# A nanobody against a bacterial cupin barrel

The surface covered by this nanobody was a patch of largely hydrophobic strands, bordered by a loop and an acidic stretch near the C-terminus. It belonged to the Cupin 2 conserved barrel domain protein of Aminomonas paucivorans. All structures here were computed, so every effect on binding is a prediction rather than a measurement.

Target sequence: MEDREPVVKRLKDLRCFTAPDGSHLAEVLHPHREELPGDGAFSLSWASVPPGGATLPHLLEGRTETYWYLEGSGAMTVGESRISVEAGTAVLVPPGTVQWVENPGPGTLAFLCLVSPPWTEESDRRA

Starting nanobody: EVQLVESGGGLVQPGGSLRLSCAASGRTSSIYSYGWFRQAPGKGRELVASINADDGSTYYPDSVEGRFTISRDNAKRMVYLQMNSLRAEDTAVYYCAAAGRYHGFLVVGYWGQGTQVTVSS

Predicted structure:
């Protein structure tokens, strides 16, 4: 049964987008972009932000967004909370809550972002 | 490529006002949001305002809420920061920023060179 086979993703094999600032972004698993076994309950992406980089505030409508930090350290703002983040930190962002990330350096800040239900362009709004 | 050029910085007394301008040029159609960051000596950059390029929605951290206003003139490709009730702690270099949307992230891909704002009595 093909639905019983594992789906294996390796970062080195993913299509990464490189932003003009040198950030790298990849979609790891997305049930709307590929056939995946299971219930289609989440999407998973990976990002790296170079020293001095940042994101701008946004929120996801109707989605819970969970960050898992893999490398580096920095700061994350979720609503009114400013959180120090480092490798091994998890941050759950409730639906409709503004969030953004900063990397003051000196190293790369890298993380996974799990979104449930799966991320869509329609869900990614500034409120 | 997008280029951002800030102007309007200067010296102002506490309680005063300044308006910063950011001229955007190049392929601005890919920009999802604009923002203003500031950096005081010995500190990291901190966000002070952002605006969505499509629907004009805005965000401000508590430190500037009610005092700073970001706005945008799409026809002139300008982003503005109106700063009122300025305080000494607002002294910083202010940077215009532009972000595209990539896989659910608004990564700042472009930064201006900065304009100095000094608030002193």
């Amino acid at each position: 049964m093909e639905d019983r086979e594992p789906v294996v993703k390796r970062l080195k094999d993913l299509r990464c987008f490189t932003a003009p600032d040198g950030s790298h972004l990849a979609e790891v698993l997305h049930p709307h972009r590929e056939e995946l076994p299971g219930d289609g309950a989440f999407s998973l992406s990976w990002a790296s932000v170079p020293p001095g980089g940042a994101t701008l505030p946004h929120l996801l409508e109707g989605r819970t967004e969970t960050y898992w930090y893999l490398e580096g350290s920095g700061a994350m703002t979720v609503g009114e909370s400013r959180i120090s983040v480092e490798a091994g930190t998890a941050v759950l962002v409730p639906p409709g809550t503004v969030q953004w990330v900063e990397n003051p350096g000196p190293g790369t800040l890298a993380f996974l972002c799990l979104v449930s239900p799966p991320w869509t362009e329609e869900s990614d709004r500034r409120a | 490529e997008v280029q951002l050029v800030e102007s309007g910085g200067g010296l102002v007394q506490p309680g005063g006002s300044l308006r910063l301008s950011c001229a955007a040029s190049g392929r601005t159609s890919s920009i999802y949001s604009y923002g203003w960051f500031r950096q005081a000596p010995g500190k990291g950059r901190e966000l002070v305002a952002s605006i969505n390029a499509d629907d004009g929605s805005t965000y401000y951290p508590d430190s500037v809420e009610g005092r700073f206003t970001i706005s945008r003139d799409n026809a002139k490709r300008m982003v503005y920061l109106q700063m009122n009730s300025l305080r000494a702690e607002d002294t910083a270099v202010y940077y215009c920023a532009a972000a595209g949307r990539y896989h659910g992230f608004l990564v700042v891909g472009y930064w201006g060179q900065g304009t100095q704002v000094t608030v002193s009595s």

Numbering runs sequentially along each chain, without an antibody scheme. At the start, the binder's CDR3 loop set Phe105 against target Leu25, Ala47, Phe111 and Cys113. Binder Leu106 and Val108 paired backbone to backbone with target Leu56 and Ala54, while binder Arg101 formed a salt bridge with target Glu121.

## 1. Valine 107 to isoleucine

Mutating valine 107 to isoleucine gave a better predicted binder, which became the current lead. This CDR3 residue kept its contacts with target Ser23 and Leu25 and now reached Ala19, suggesting that the added carbon filled spare room. Binder Ser57 also gained a hydrogen bond to target Arg126.

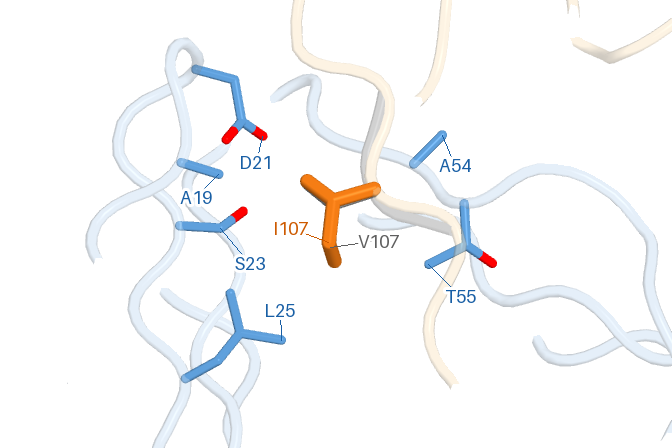
Valine 107 (gray) to isoleucine (orange), with target residues including Ala19, Ser23 and Leu25 in blue. Dashes in these pictures mark polar contacts in a single prediction; the text follows the consensus of the predictions, so the two can differ.

## 2. Tyrosine 59 to tryptophan

With tyrosine 59 changed to tryptophan in CDR2, the modelled interaction got stronger, and the mutation was kept. Both rings lay against target Pro57 and Val98, but tryptophan exchanged target Ala127 for Trp100, plausibly a richer hydrophobic contact. Binder Arg45 gained a hydrogen bond to the backbone of target Gly52, while binder Ser57 lost its new bond.

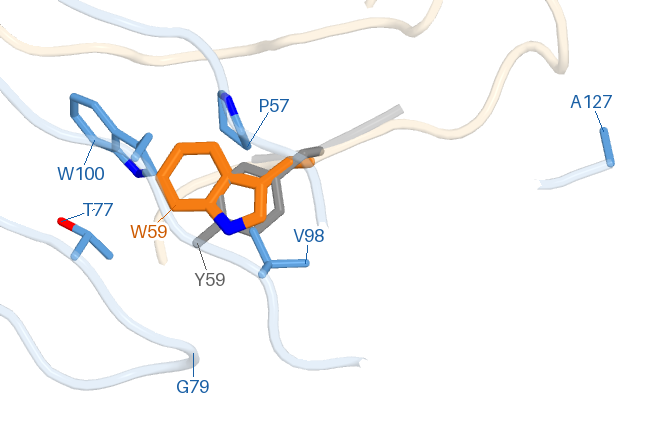
Tyrosine 59 to tryptophan, beside target Pro57, Val98, Trp100 and Ala127.

## 3. Valine 108 to isoleucine

The variant taking valine 108 to isoleucine came out far behind in the prediction. In CDR3, valine had nestled against target Ala54, Thr55 and Leu56, pairing with the Ala54 backbone. Isoleucine held none of this, and the nanobody shifted. Backbone pairing needs a close approach, which a larger side chain may have prevented.

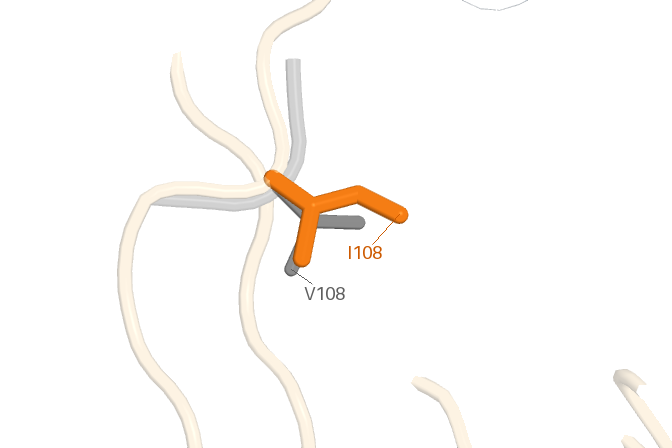
Valine 108 to isoleucine, with the old binder laid onto the new pose and no target residue near enough to draw.

## 4. Asparagine 52 to isoleucine

Changing asparagine 52 to isoleucine made a far poorer predicted binder, with no reliable placement on the target. In the current lead this asparagine had no lasting target contact, so contacts did not explain the result. A branched, nonpolar residue may have disturbed CDR2.

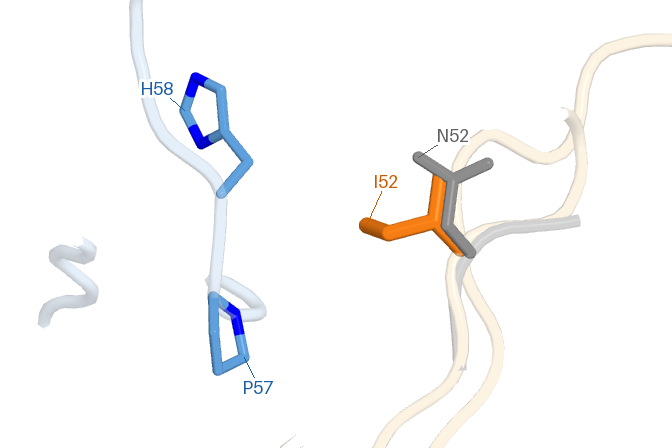
Asparagine 52 to isoleucine, overlaid on the earlier pose near target Pro57 and His58.

## 5. Aspartate 54 to serine

Aspartate 54 to serine came out about level in the prediction, and the current lead stayed. The mutation removed a CDR2 salt bridge to target Arg125, and binder Ile107 lost touch with target Leu25. The bridge apparently added little, as is common when water competes for charged groups.

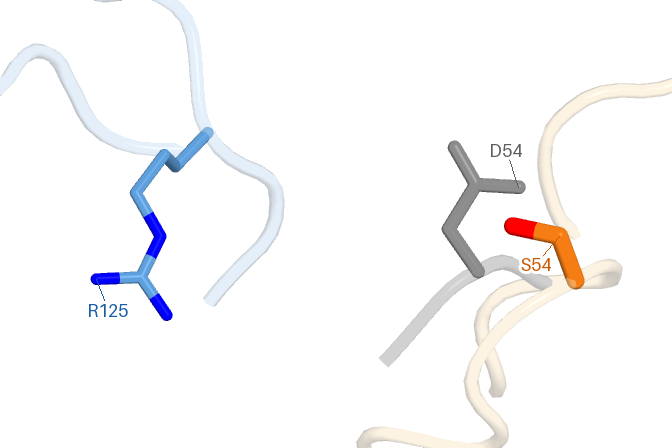
Aspartate 54 to serine, with target Arg125.

## 6. Glycine 100 to phenylalanine and valine 108 to isoleucine

Combining glycine 100 to phenylalanine with valine 108 to isoleucine left the modelled interaction much weaker. The glycine had no stable target contact, whereas the valine had gripped target Ala54 through Leu56. No convincing complex emerged. Since Ile108 had already been harmful in the binder alone, the phenylalanine's effect remained unknown.

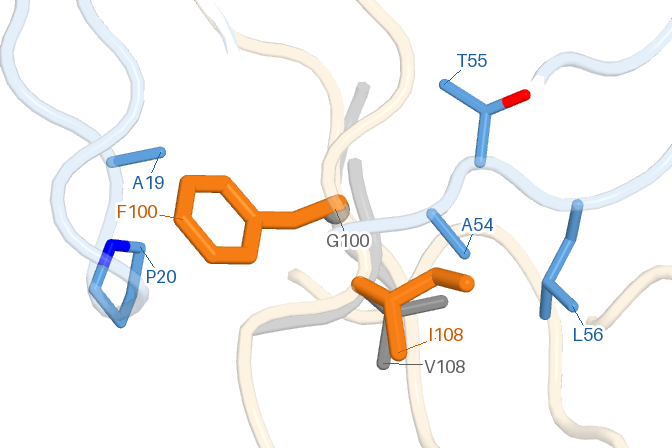
Glycine 100 to phenylalanine and valine 108 to isoleucine, overlaid on the earlier pose near target Pro20, Ala54 and Leu56.

## 7. Isoleucine 107 to asparagine

Isoleucine 107 to asparagine fell far behind in the prediction. Isoleucine had rested on target Ala19, Ser23 and Leu25, but the variant found no dependable pose. An amide in this mostly nonpolar spot would probably shed water without finding replacement hydrogen bonds.

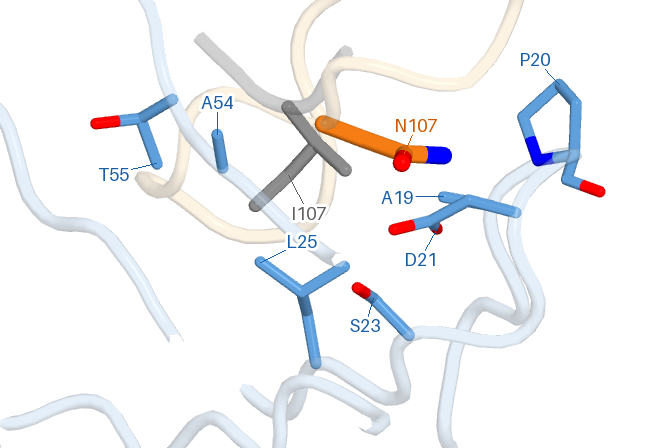
Isoleucine 107 to asparagine, overlaid on the earlier pose near target Ala19, Ser23 and Leu25.

## 8. Tryptophan 59 to valine

Predicted binding was essentially unchanged by tryptophan 59 to valine, and tryptophan was retained. Valine still touched target Pro57, Val98 and Trp100 and added Ala127, amid gains and losses elsewhere. Reaching target Trp100, which tyrosine had not done, may have mattered more than having a large ring.

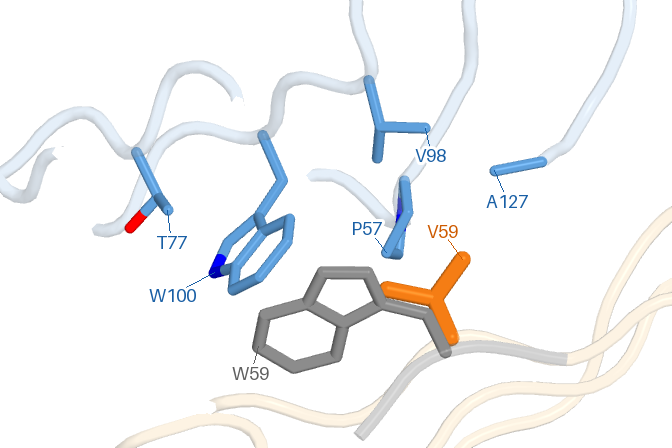
Tryptophan 59 to valine, beside target Pro57, Val98, Trp100 and Ala127.

## 9. Tyrosine 110 to valine

Mutating tyrosine 110 to valine produced a poorer predicted binder. This CDR3 ring had leaned on target Pro20, a contact valine did not keep, and binder Phe105 also lost target Ala47. Aromatic faces suit proline rings, and valine was probably too short to substitute.

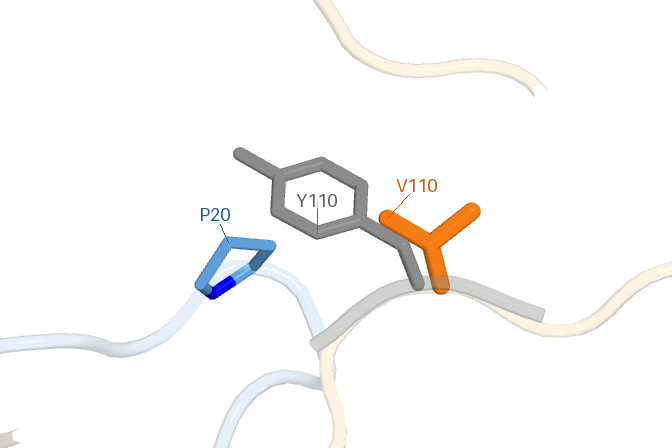
Tyrosine 110 to valine, with target Pro20.

## 10. Aspartate 55 to glutamine

The modelled interaction weakened sharply on changing aspartate 55 to glutamine. The variant could not be placed with confidence, although this CDR2 aspartate had made no persistent contact with the target. The contacts offered no explanation.

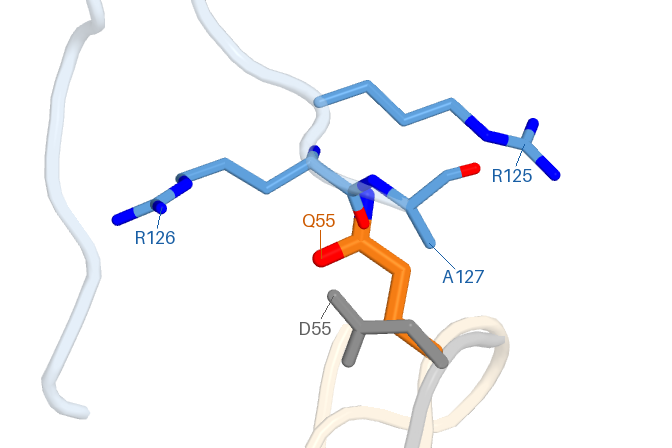
Aspartate 55 to glutamine, overlaid on the earlier pose near target Arg125, Arg126 and Ala127.

## 11. Isoleucine 107 to glutamate

Isoleucine 107 to glutamate yielded a much poorer predicted binder. The packing against target Ala19, Ser23 and Leu25 gave way to an uncertain pose. Burying a charge is costly, and together with the asparagine result, this suggested that the site needed a hydrocarbon side chain.

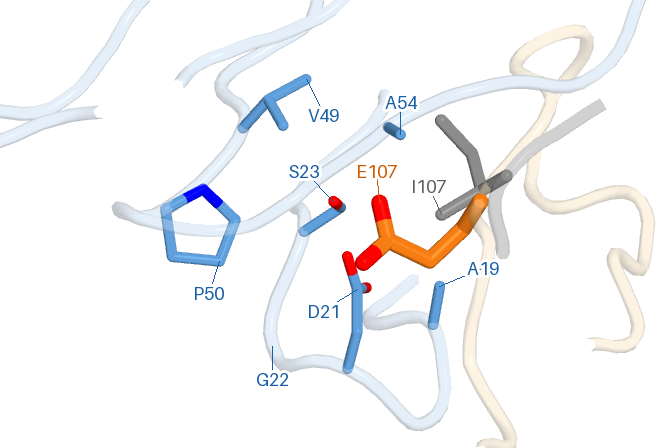
Isoleucine 107 to glutamate, overlaid on the earlier pose near target Ala19, Asp21, Ser23 and Val49.

## 12. Serine 33 to aspartate

In CDR1, serine 33 to aspartate came out far behind in the prediction. The small, neutral serine had sat against target Leu56, and the variant had no trustworthy pose. A carboxylate was probably a poor neighbour for that leucine.

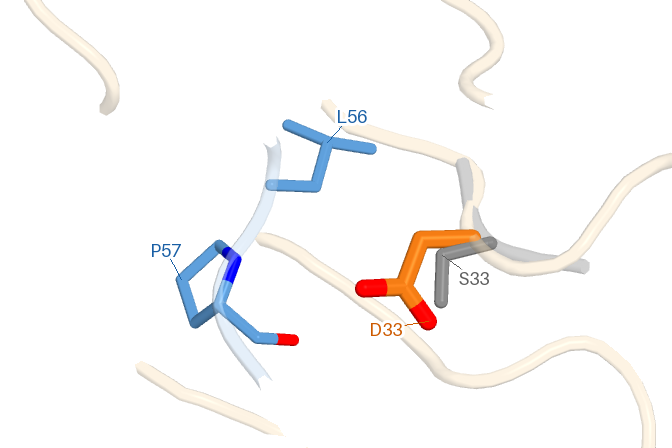
Serine 33 to aspartate, overlaid on the earlier pose near target Leu56 and Pro57.

## 13. Serine 50 to isoleucine and isoleucine 107 to leucine

Together, serine 50 to isoleucine and isoleucine 107 to leucine greatly weakened the modelled interaction. The serine had touched target Pro57, and the isoleucine target Ala19, Ser23 and Leu25, but now no arrangement was convincing. Crowding at the proline was possible, though this variant alone could not separate the mutations.

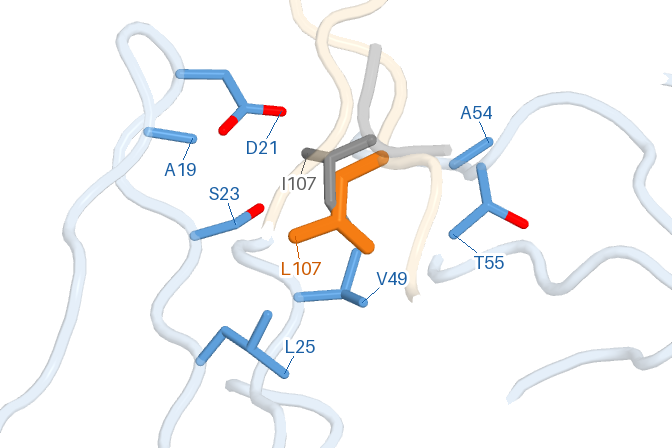
Isoleucine 107 to leucine, with target Ala19, Ser23, Leu25 and Val49.

## 14. Leucine 106 to arginine and isoleucine 107 to leucine

Pairing leucine 106 to arginine with isoleucine 107 to leucine came out ahead in the prediction, and this variant became the current lead. Arginine preserved the backbone pairing with target Leu56 and the packing on Leu56 and His58. It added a salt bridge to target Asp124 and a hydrogen bond to that residue's backbone. Its long stem apparently did leucine's job while its charged tip reached the acid.

Binder Leu107 kept target Ser23 and Leu25, trading Ala19 for Val49 and Thr55. The backbone of binder Gly104 gained hydrogen bonds to target Tyr67 and Gln99. Neither mutation could take sole credit, but leucine's acceptance here pointed to binder Ile50 as the previous variant's likelier problem.

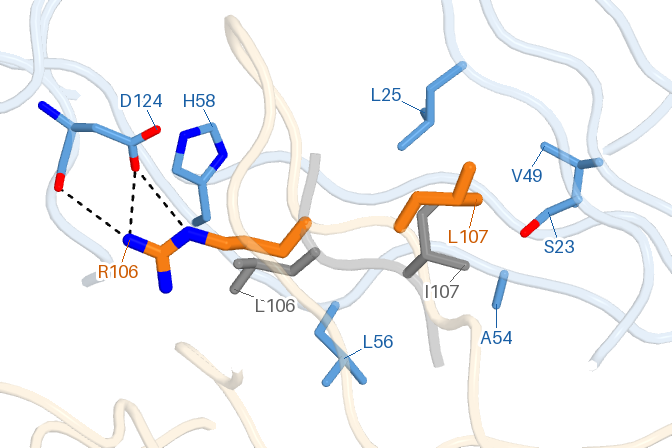
Leucine 106 to arginine and isoleucine 107 to leucine, with target Leu25, Val49, Leu56, His58 and Asp124.

## 15. Serine 33 to arginine

Serine 33 to arginine made a far poorer predicted binder. Arginine gave up the contact with target Leu56 and only grazed Arg126 and Ala127. Binder Arg101 lost its packing on target Trp119 and Asp124, and binder Tyr102 lost target Leu25. With both charges disfavored, this position seemed to suit something small and neutral.

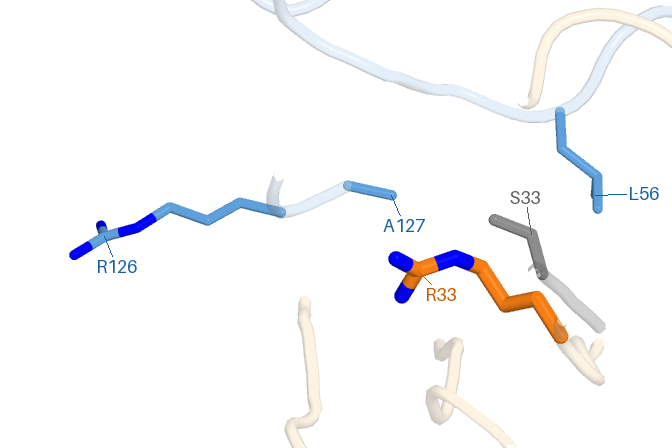
Serine 33 to arginine, with target Leu56, Arg126 and Ala127.

## 16. Arginine 106 to alanine and valine 108 to glycine

The modelled interaction got far weaker with arginine 106 to alanine plus valine 108 to glycine. These mutations cut away side chains that had engaged target Asp124, His58 and Ala54 through Leu56, leaving no reliable pose. Lost packing, lost charge and a floppier backbone could all have contributed.

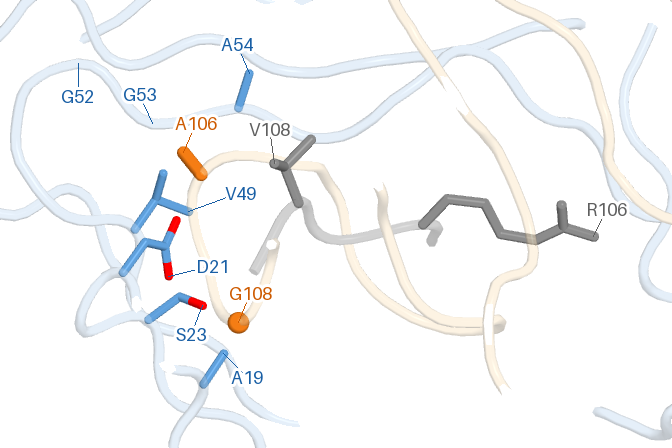
Arginine 106 to alanine and valine 108 to glycine, overlaid on the earlier pose near target Ser23, Val49 and Ala54.

## 17. Glycine 35 to serine and tyrosine 102 to aspartate

Glycine 35 to serine with tyrosine 102 to aspartate landed far behind in the prediction, without a credible complex. The glycine had just brushed target Leu56, while the tyrosine had covered target Leu25, Ala26, Glu27 and Ser45 and hydrogen-bonded to the Glu27 backbone. Replacing that ring with an acid near a glutamate was plausibly costly, but neither mutation was tested alone.

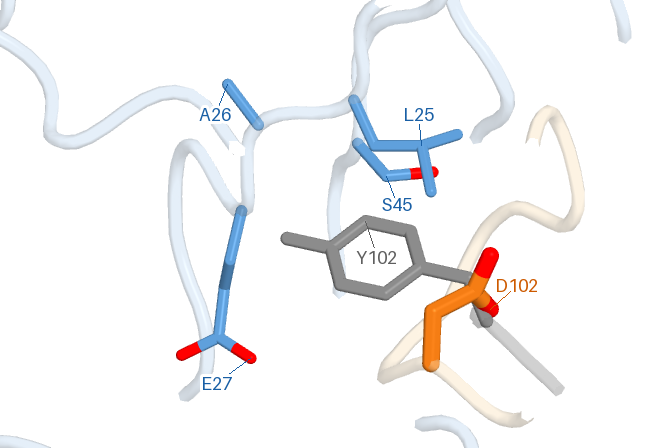
Tyrosine 102 to aspartate, overlaid on the earlier pose near target Leu25, Ala26, Glu27 and Ser45.

## The resulting design and the target's preferences

Variant 14 was the best overall, a far better predicted binder than the start, with a confidently modelled interface. It carried tyrosine 59 to tryptophan, leucine 106 to arginine and, by way of isoleucine, valine 107 to leucine.

Final nanobody: EVQLVESGGGLVQPGGSLRLSCAASGRTSSIYSYGWFRQAPGKGRELVASINADDGSTWYPDSVEGRFTISRDNAKRMVYLQMNSLRAEDTAVYYCAAAGRYHGFRLVGYWGQGTQVTVSS

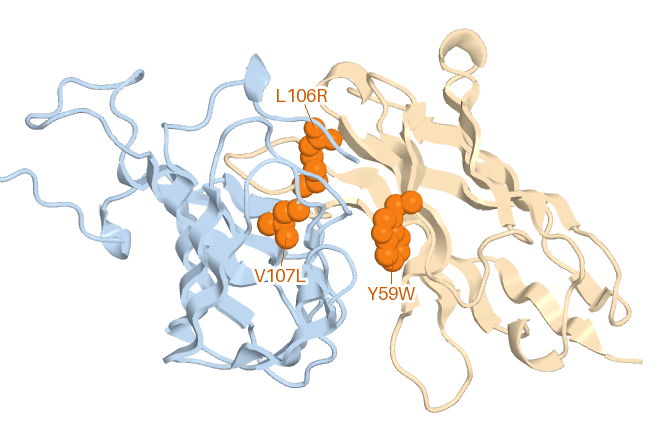
The whole final complex, with the target pale blue, the binder pale orange and side chains that differ from the start as orange spheres.

The predictions favored an interface carried by CDR3. In the binder, that meant Phe105 on the hydrophobic strands, an aliphatic residue at 107, and valine at 108 paired closely with the target's loop. Binder Arg101 and Arg106 complemented target Glu121 and Asp124, while binder Tyr102 and Tyr110 supplied aromatic packing. Outside CDR3, either tryptophan or valine at binder position 59 served against target Pro57 and Trp100.

The predictions disfavored an amide or acid at binder position 107, extra bulk at 108, a charge at 33, loss of the ring at 110 and, less certainly, bulk at 50. They also favored leaving binder Asn52 and Asp55 alone, even though neither had a steady target contact when it was mutated.